# Substitutions in a minibinder for an actinomycete N-acetyltransferase domain

The target is an N-acetyltransferase domain-containing protein from Actinomycetes.

Target sequence: MADVTVQDDPAQSRYDALLGGGLAGFAAYRLQPDAVVFTHTEVDPAFEGQGIGGALARGALDDVRARGLAVVPLCPFIRAWIERHPDYADLVRS

Starting binder: SEREREVRRLYREFDALVDRYILDDEVELTPEERRVYERASFRVPSPEFRKRYERLSEEEVEEMRRAIEEFRRLVEERLRARAAAR

This is the structural model for those sequences.
């Protein structure tokens, strides 16, 4: 399967998942001083079944951790993903 | 088309409601509030994925409209409650 690149797009306040240079999905956010609030996540239905959502969640959350910020997983996709990957639970701001 | 314009309008309204509501410093949802938010979020396709919103039926657009209306009521109730607590 082609590699998915996940990168921050601060001009649009979202993390983008890119496949072959094209936008395959995104995780929109809003910044608070100590946290990234994930608000809405979509994966292009043309790329369903290719692991885009999982790559997006992992890439975005790894980047937030590297920045020393917490996560508020308001969007249902990121929340459910964290529930399935408890080694990311420490990022969640209570 | 009129359908495309309506879907774009509903997406913009969802995005604006998120700004009004979730950028409040206390972004904690009750289970009921989370259900309302998630319903709206699942039904709001981004215009960036043109094939997705071009495939919406009239029933799906109506479901989207209803989900956004429920979310609007949630936002208004929460803002009123905060004002009353001052």
């Amino acid at each position: 399967m082609a590699d998915v690149t996940v990168q921050d797009d601060p001009a649009q306040s979202r993390y983008d998942a890119l496949l072959g240079g094209g936008l395959a999905g995104f995780a929109a956010y809003r910044l608070q001083p100590d946290a990234v609030v994930f608000t809405h996540t979509e994966v292009d239905p043309a790329f369903e079944g290719q692991g885009i959502g999982g790559a997006l969640a992992r890439g975005a959350l790894d980047d937030v951790r590297a920045r020393g910020l917490a996560v508020v997983p308001l969007c249902p996709f990121i929340r459910a993903w964290i529930e399935r990957h408890p080694d990311y639970a420490d990022l969640v701001r209570s | 088309s009129e359908r495309e314009r309506e879907v774009r309008r509903l997406y913009r309204e969802f995005d604006a409601l998120v700004d009004r509501y979730i950028l409040d410093d206390e972004v904690e949802l009750t289970p009921e509030e989370r259900r309302v938010y998630e319903r709206a979020s699942f039904r709001v396709p981004s215009p960036e994925f043109r094939k997705r919103y071009e495939r919406l039926s009239e029933e799906e657009v109506e479901e989207m409209r209803r989900a956004i209306e429920e979310f609007r009521r949630l936002v208004e109730e929460r803002l009123r409650a905060r004002a009353a607590a001052r």

Every structure and binding outcome here is computed rather than measured.

## L23->F

Is L23->F worth synthesizing for tighter binding? Probably not; predicted binding looks unchanged. In the binder's first helix, L23 only grazes target Q32, and phenylalanine finds no lasting partner. The starting design remains the parent, the best design so far.

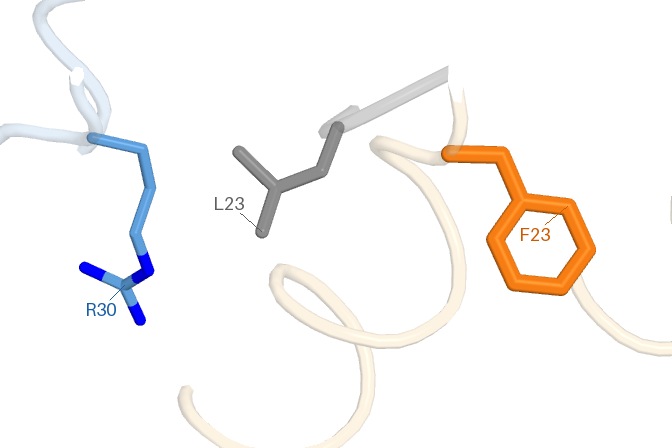
L23->F near target R30, with the old side chain gray, the new one orange and target residues blue. Only one of the repeated predictions is pictured each time, with dashes for its possible hydrogen bonds; a bond that most other predictions lack is treated as absent in the text.

## F14->V

Would F14->V change predicted binding? Yes, it weakens it. Binder F14, in the first helix, rests against target H40. The smaller valine loses that contact, and the hydrogen bonds from binder S41 and V44 to H40 also disappear. The parent stays.

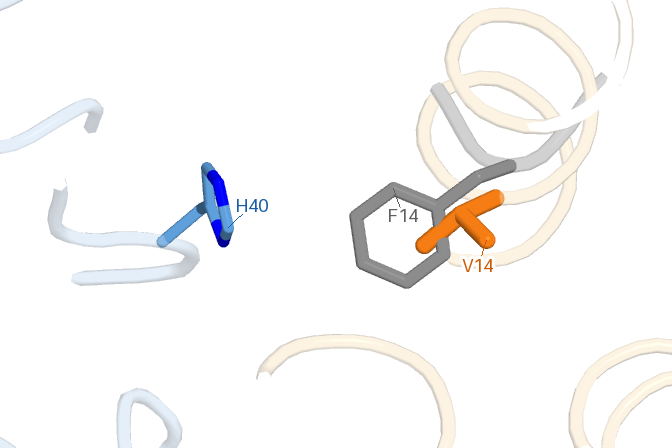
F14->V beside target H40.

## Y11->I

Is predicted binding preserved with Y11->I? No, it is reduced. Binder Y11, also in the first helix, lightly brushes target F26, H40 and E42. Isoleucine yields no dependable bound arrangement, suggesting that the ring matters despite its light touch.

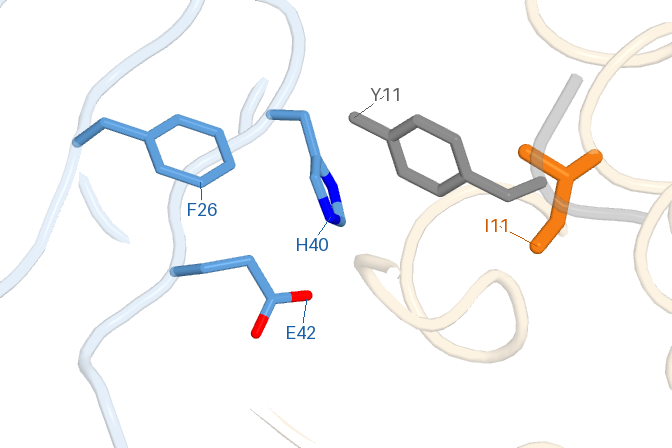
Y11->I with target F26, H40 and E42.

## D24->A/S41->D

Would D24->A/S41->D be expected to mature affinity? No, predicted affinity stays flat. Binder loop position 24 has no lasting target contact either way. In the second helix, D41 keeps serine's hydrogen bond to target H40 and leans on that residue, while binder F14 and V44 lose touch with it. Neither substitution is kept.

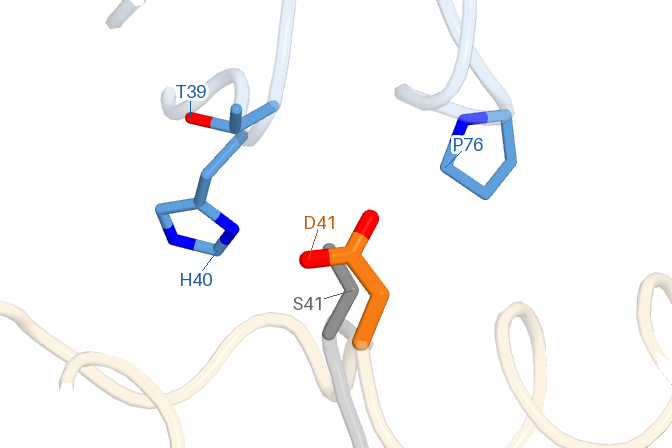
S41->D with target T39, H40 and P76.

## E48->V

Is E48->V predicted to improve on the parent? Yes, and it becomes the new parent. In a binder loop, E48 forms a salt bridge with target R14 and lies against target L23. Valine trades these for packing on target F26, an aromatic surface that plausibly suits a nonpolar neighbor better.

Binder Y11 now settles onto target H40. Binder S46 leaves F26 and gains a hydrogen bond to target E42, while binder V44 loses its backbone bond to H40.

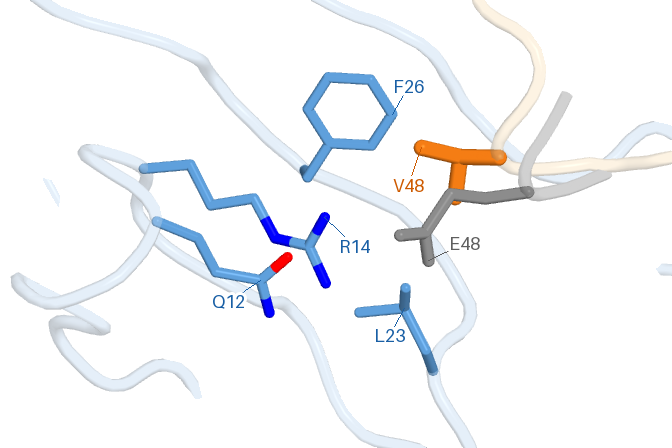
E48->V with target Q12, R14, L23 and F26.

## Y11->W

Could Y11->W give a tighter hold? Yes, the modelled hold is tighter, and tryptophan is carried forward. Both binder residues pack against target H40. The contact is the same, but the broader indole ring may cover the histidine more fully.

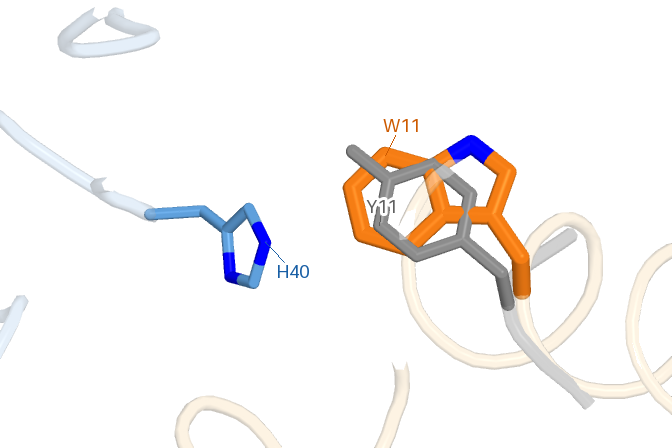
Y11->W beside target H40.

## V27->L

Is V27->L worth making for tighter binding? Probably not; computed binding is about the same. Binder loop residue V27 touches target V72, and the longer leucine also reaches target V37. Binder D25 gains a backbone hydrogen bond to target R93. These additions bring no evident benefit, so the parent stays.

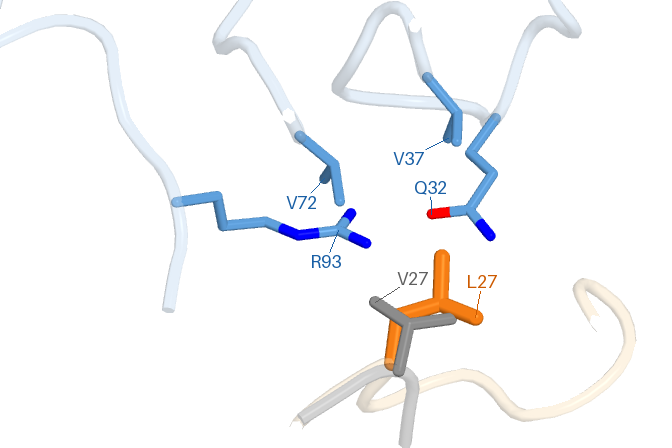
V27->L with target Q32, V37, V72 and R93.

## E38->K/R52->N

Would E38->K/R52->N bind any differently from the parent? Yes, far more weakly in the prediction, with no reliable placement. Binder E38, in the second helix, touches target P76 and pairs with R79. Binder R52, in the third, pairs with target E42 and touches target P45. Lysine puts a positive charge near R79, and asparagine cannot form a salt bridge. Either or both could explain the loss.

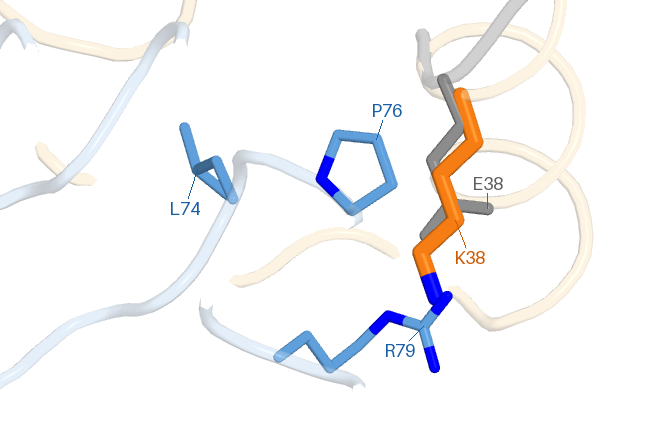
E38->K laid onto the parent's bound position, with target L74, P76 and R79.

## S41->D

Is predicted binding preserved with S41->D alone? No, it drops. Binder S41 hydrogen-bonds to target H40 and the backbone of T39. Aspartate keeps a bond to H40 and presses against H40 and P76, but loses the backbone bonds, and binder F14 leaves H40. Serine probably fits this parent better, although the earlier pair containing aspartate was neutral.

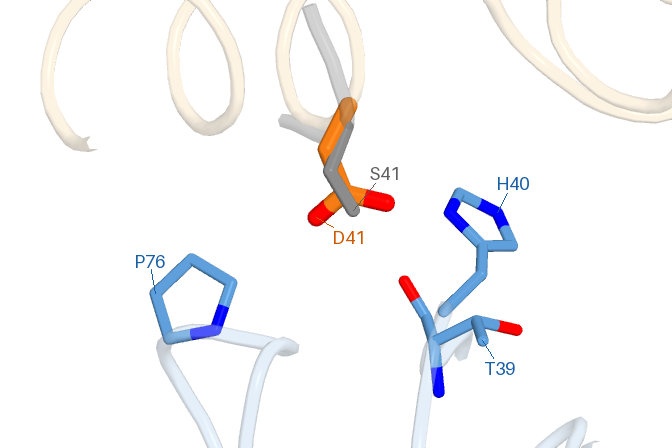
S41->D with target T39, H40 and P76.

## P45->S/V48->T

Would P45->S/V48->T be expected to mature affinity? No, predicted affinity erodes sharply, and no convincing complex emerges. Binder P45 only skims target E42, but proline may stiffen its loop. Threonine adds a hydroxyl where binder V48 meets target F26. The two effects cannot be separated.

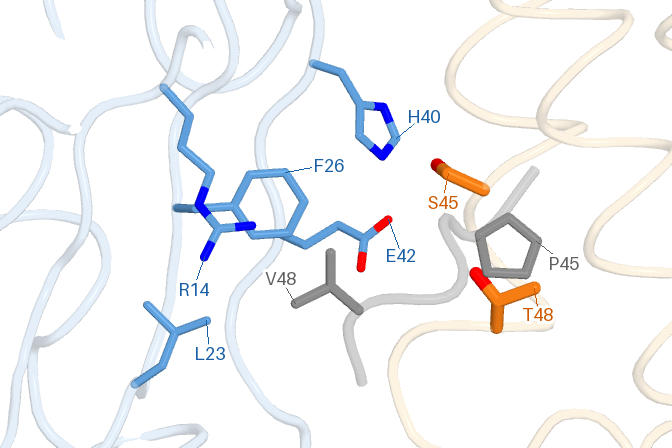
P45->S/V48->T laid onto the parent's bound position, with target R14, L23, F26, H40 and E42.

## W11->T

Is W11->T a predicted improvement? No, it is a large step backward. Small, polar threonine replaces the binder ring lying on target H40, and the model finds no trustworthy arrangement. With the isoleucine result, this suggests that position 11 needs a large aromatic side chain.

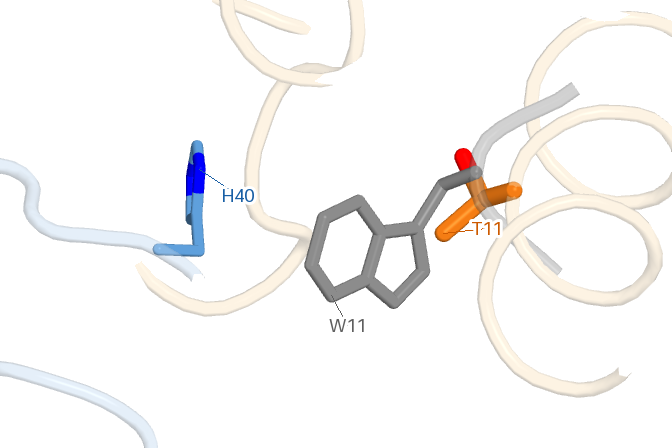
W11->T beside target H40.

## D15->T

Could D15->T tighten the hold? No, the predicted hold stays similar, and the parent is retained. Binder D15, in the first helix, forms a salt bridge with target R30, whereas threonine has no regular partner. The bridge appears dispensable, perhaps because binder D19 also pairs with R30.

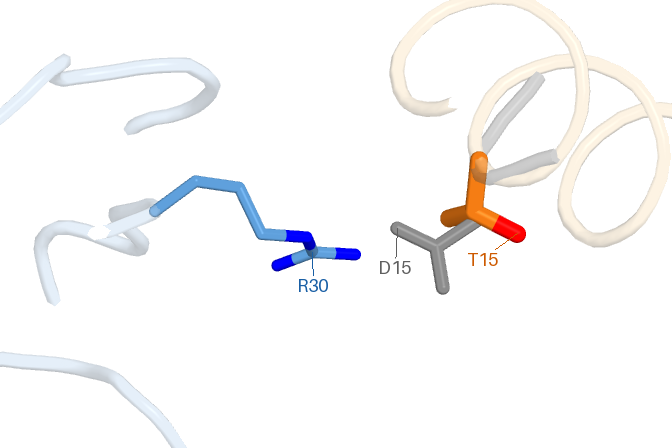
D15->T beside target R30.

## R34->L/P45->T

Is R34->L/P45->T worth synthesizing? No, it is predicted to bind much worse. Binder R34, in the second helix, lies against target R79 despite their like charges. In the candidate, the binder shifts: L34 only grazes target L74, and T45 skims target H40 and P76. Binder S41 loses its backbone bonds to target T39 and H40, and binder R52 stops packing on target E42. Neither substitution can be singled out.

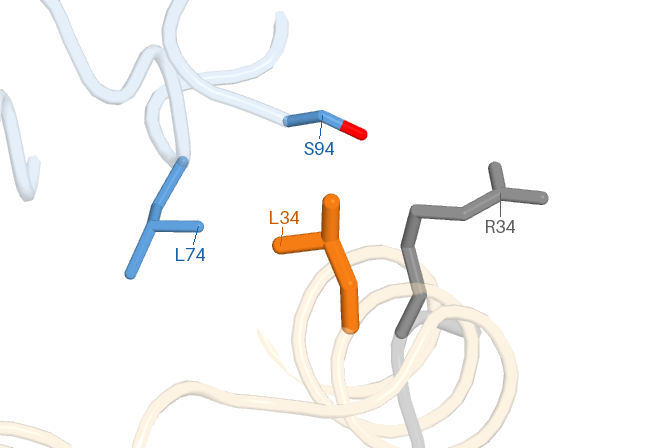
R34->L with target L74 and S94, the parent laid onto the candidate's bound position.

## F49->M

Would F49->M alter predicted binding? Yes, it becomes much weaker. Binder loop residue F49 nestles among target L23, A24, G25, F26 and E42 through P45. Methionine loses A24, V43 and P45, suggesting that a flexible chain fills this site less well than a flat ring. Binder F42 gains target P76, but binder F14, S41 and R52 all lose contacts.

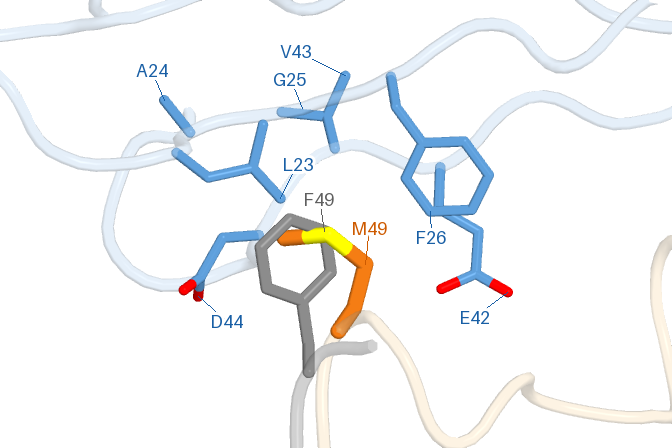
F49->M with target L23 through F26 and E42 through D44.

## R52->H

Does predicted binding survive R52->H intact? No, it is reduced. Histidine still touches target P45 but loses arginine's salt bridge and packing with target E42, probably because it is shorter and mostly uncharged. A new contact between binder L29 and target L74 does not compensate.

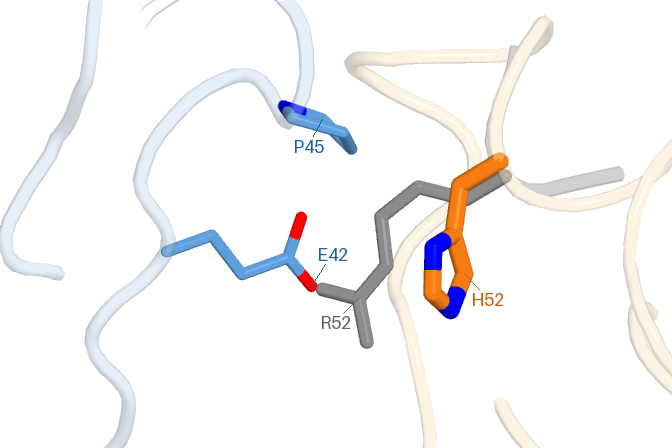
R52->H with target E42 and P45.

## R34->K/P45->T

Would R34->K/P45->T count as affinity maturation? No, computed affinity falls steeply, with no dependable complex. Lysine keeps the positive charge of binder R34, which lies against target R79, while threonine replaces the loop proline. Every candidate lacking binder P45 has fared badly, which casts suspicion on its removal, but each carries another substitution.

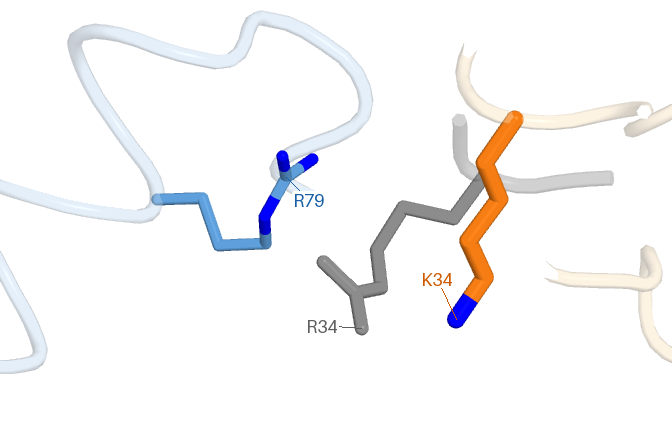
R34->K beside target R79.

## D19->Y

Is D19->Y predicted to beat the parent? No, it is a step backward. Binder D19, in the first helix, forms a salt bridge with target R30, which neutral tyrosine merely brushes. Binder L29 gains target L74 without rescuing the candidate. This bridge may matter more than D15's, or tyrosine's bulk may fit poorly.

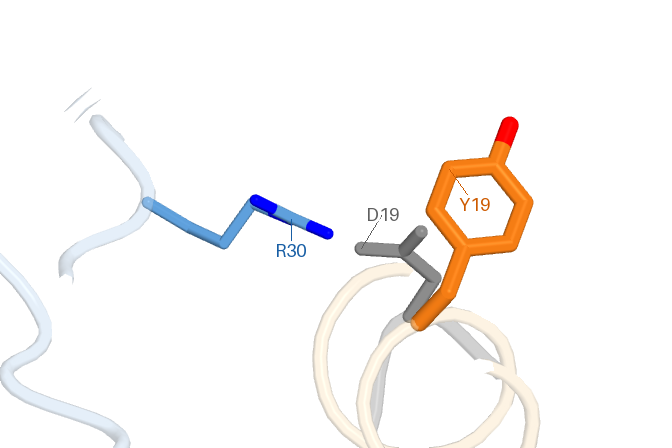
D19->Y beside target R30.

## E38->D/K51->E

Could E38->D/K51->E give a tighter hold? Yes, the predicted hold is tighter, and this becomes the parent. The shorter binder D38 retains the packing on target P76 and the salt bridge with R79. In the third helix, K51 has no lasting target partner, while E51 sits near the like-charged target D44.

Binder L29 gains target L74, but binder S41 loses its bond to the target T39 backbone, and binder R52 stops packing on target E42. These contacts do not clearly explain the gain, and neither substitution earns sole credit.

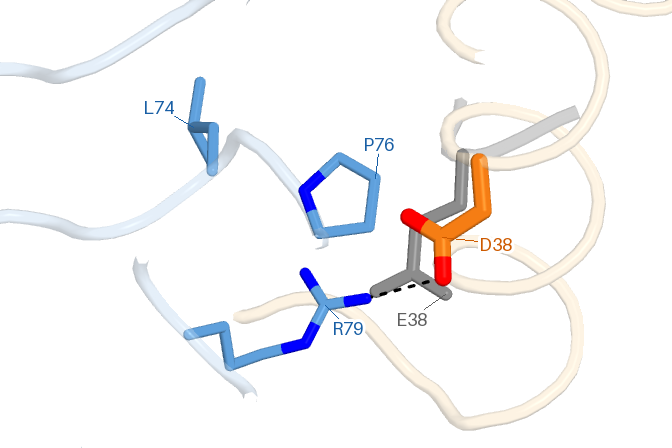
E38->D with target L74, P76 and R79.

## V27->L/S41->D

Is V27->L/S41->D worth making? No, it is predicted to bind worse. Binder V27 has no persistent contact in this parent, while leucine reaches target V37 and V72. Binder D41 keeps serine's contacts with target H40 and P76 and adds packing on H40. Binder E51 and R52 gain packing on target P45 and E42, respectively. The extra contacts do not explain the decline; earlier single substitutions point tentatively to aspartate.

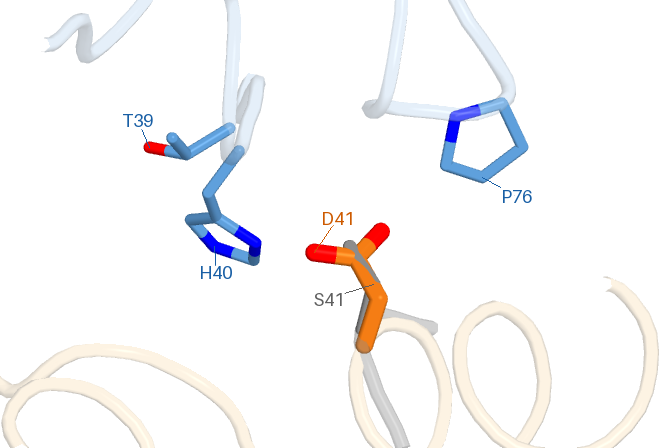
S41->D with target T39, H40 and P76.

## The resulting design

The best design carries Y11->W/E38->D/E48->V/K51->E. It is predicted to bind far better than the start, with a confidently modelled interface.

Final binder: SEREREVRRLWREFDALVDRYILDDEVELTPEERRVYDRASFRVPSPVFRERYERLSEEEVEEMRRAIEEFRRLVEERLRARAAAR

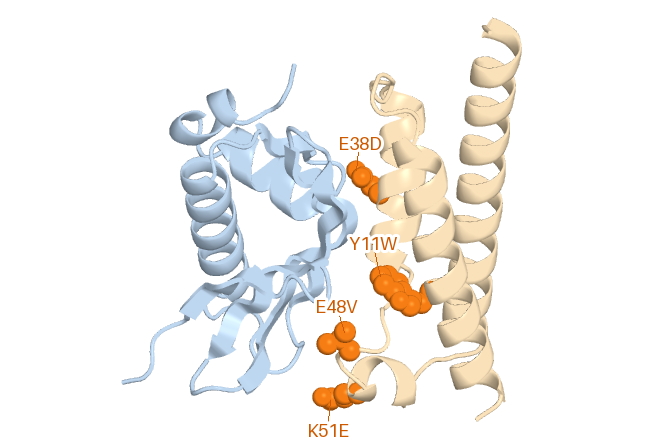
The final complex, with the target pale blue, the binder pale orange and the substituted side chains as orange spheres.

## What this target wants

The predictions favor aromatic binder side chains against the target's strands: tryptophan at 11 and phenylalanine at 14 on target H40, and phenylalanine at 49 between the target stretches around G25 and V43. They also favor nonpolar valine at 48 against target F26, and a small serine at 41 bonding to H40.

Among charges, they favor binder D19 opposite target R30, binder R52 opposite target E42, and an acid at 38 opposite target R79, with D38 tested only alongside E51. Binder Y37 bonds to the target T39 backbone and packs on L74, but its importance is untested. Binder positions 15, 23 and 27 tolerate the substitutions tried.

The predictions argue against non-aromatic replacements at 11, 14 or 49, aspartate at 41, and giving up the salt bridges at 19 or 52. Keeping binder R34 and P45 is prudent, though neither is tested alone.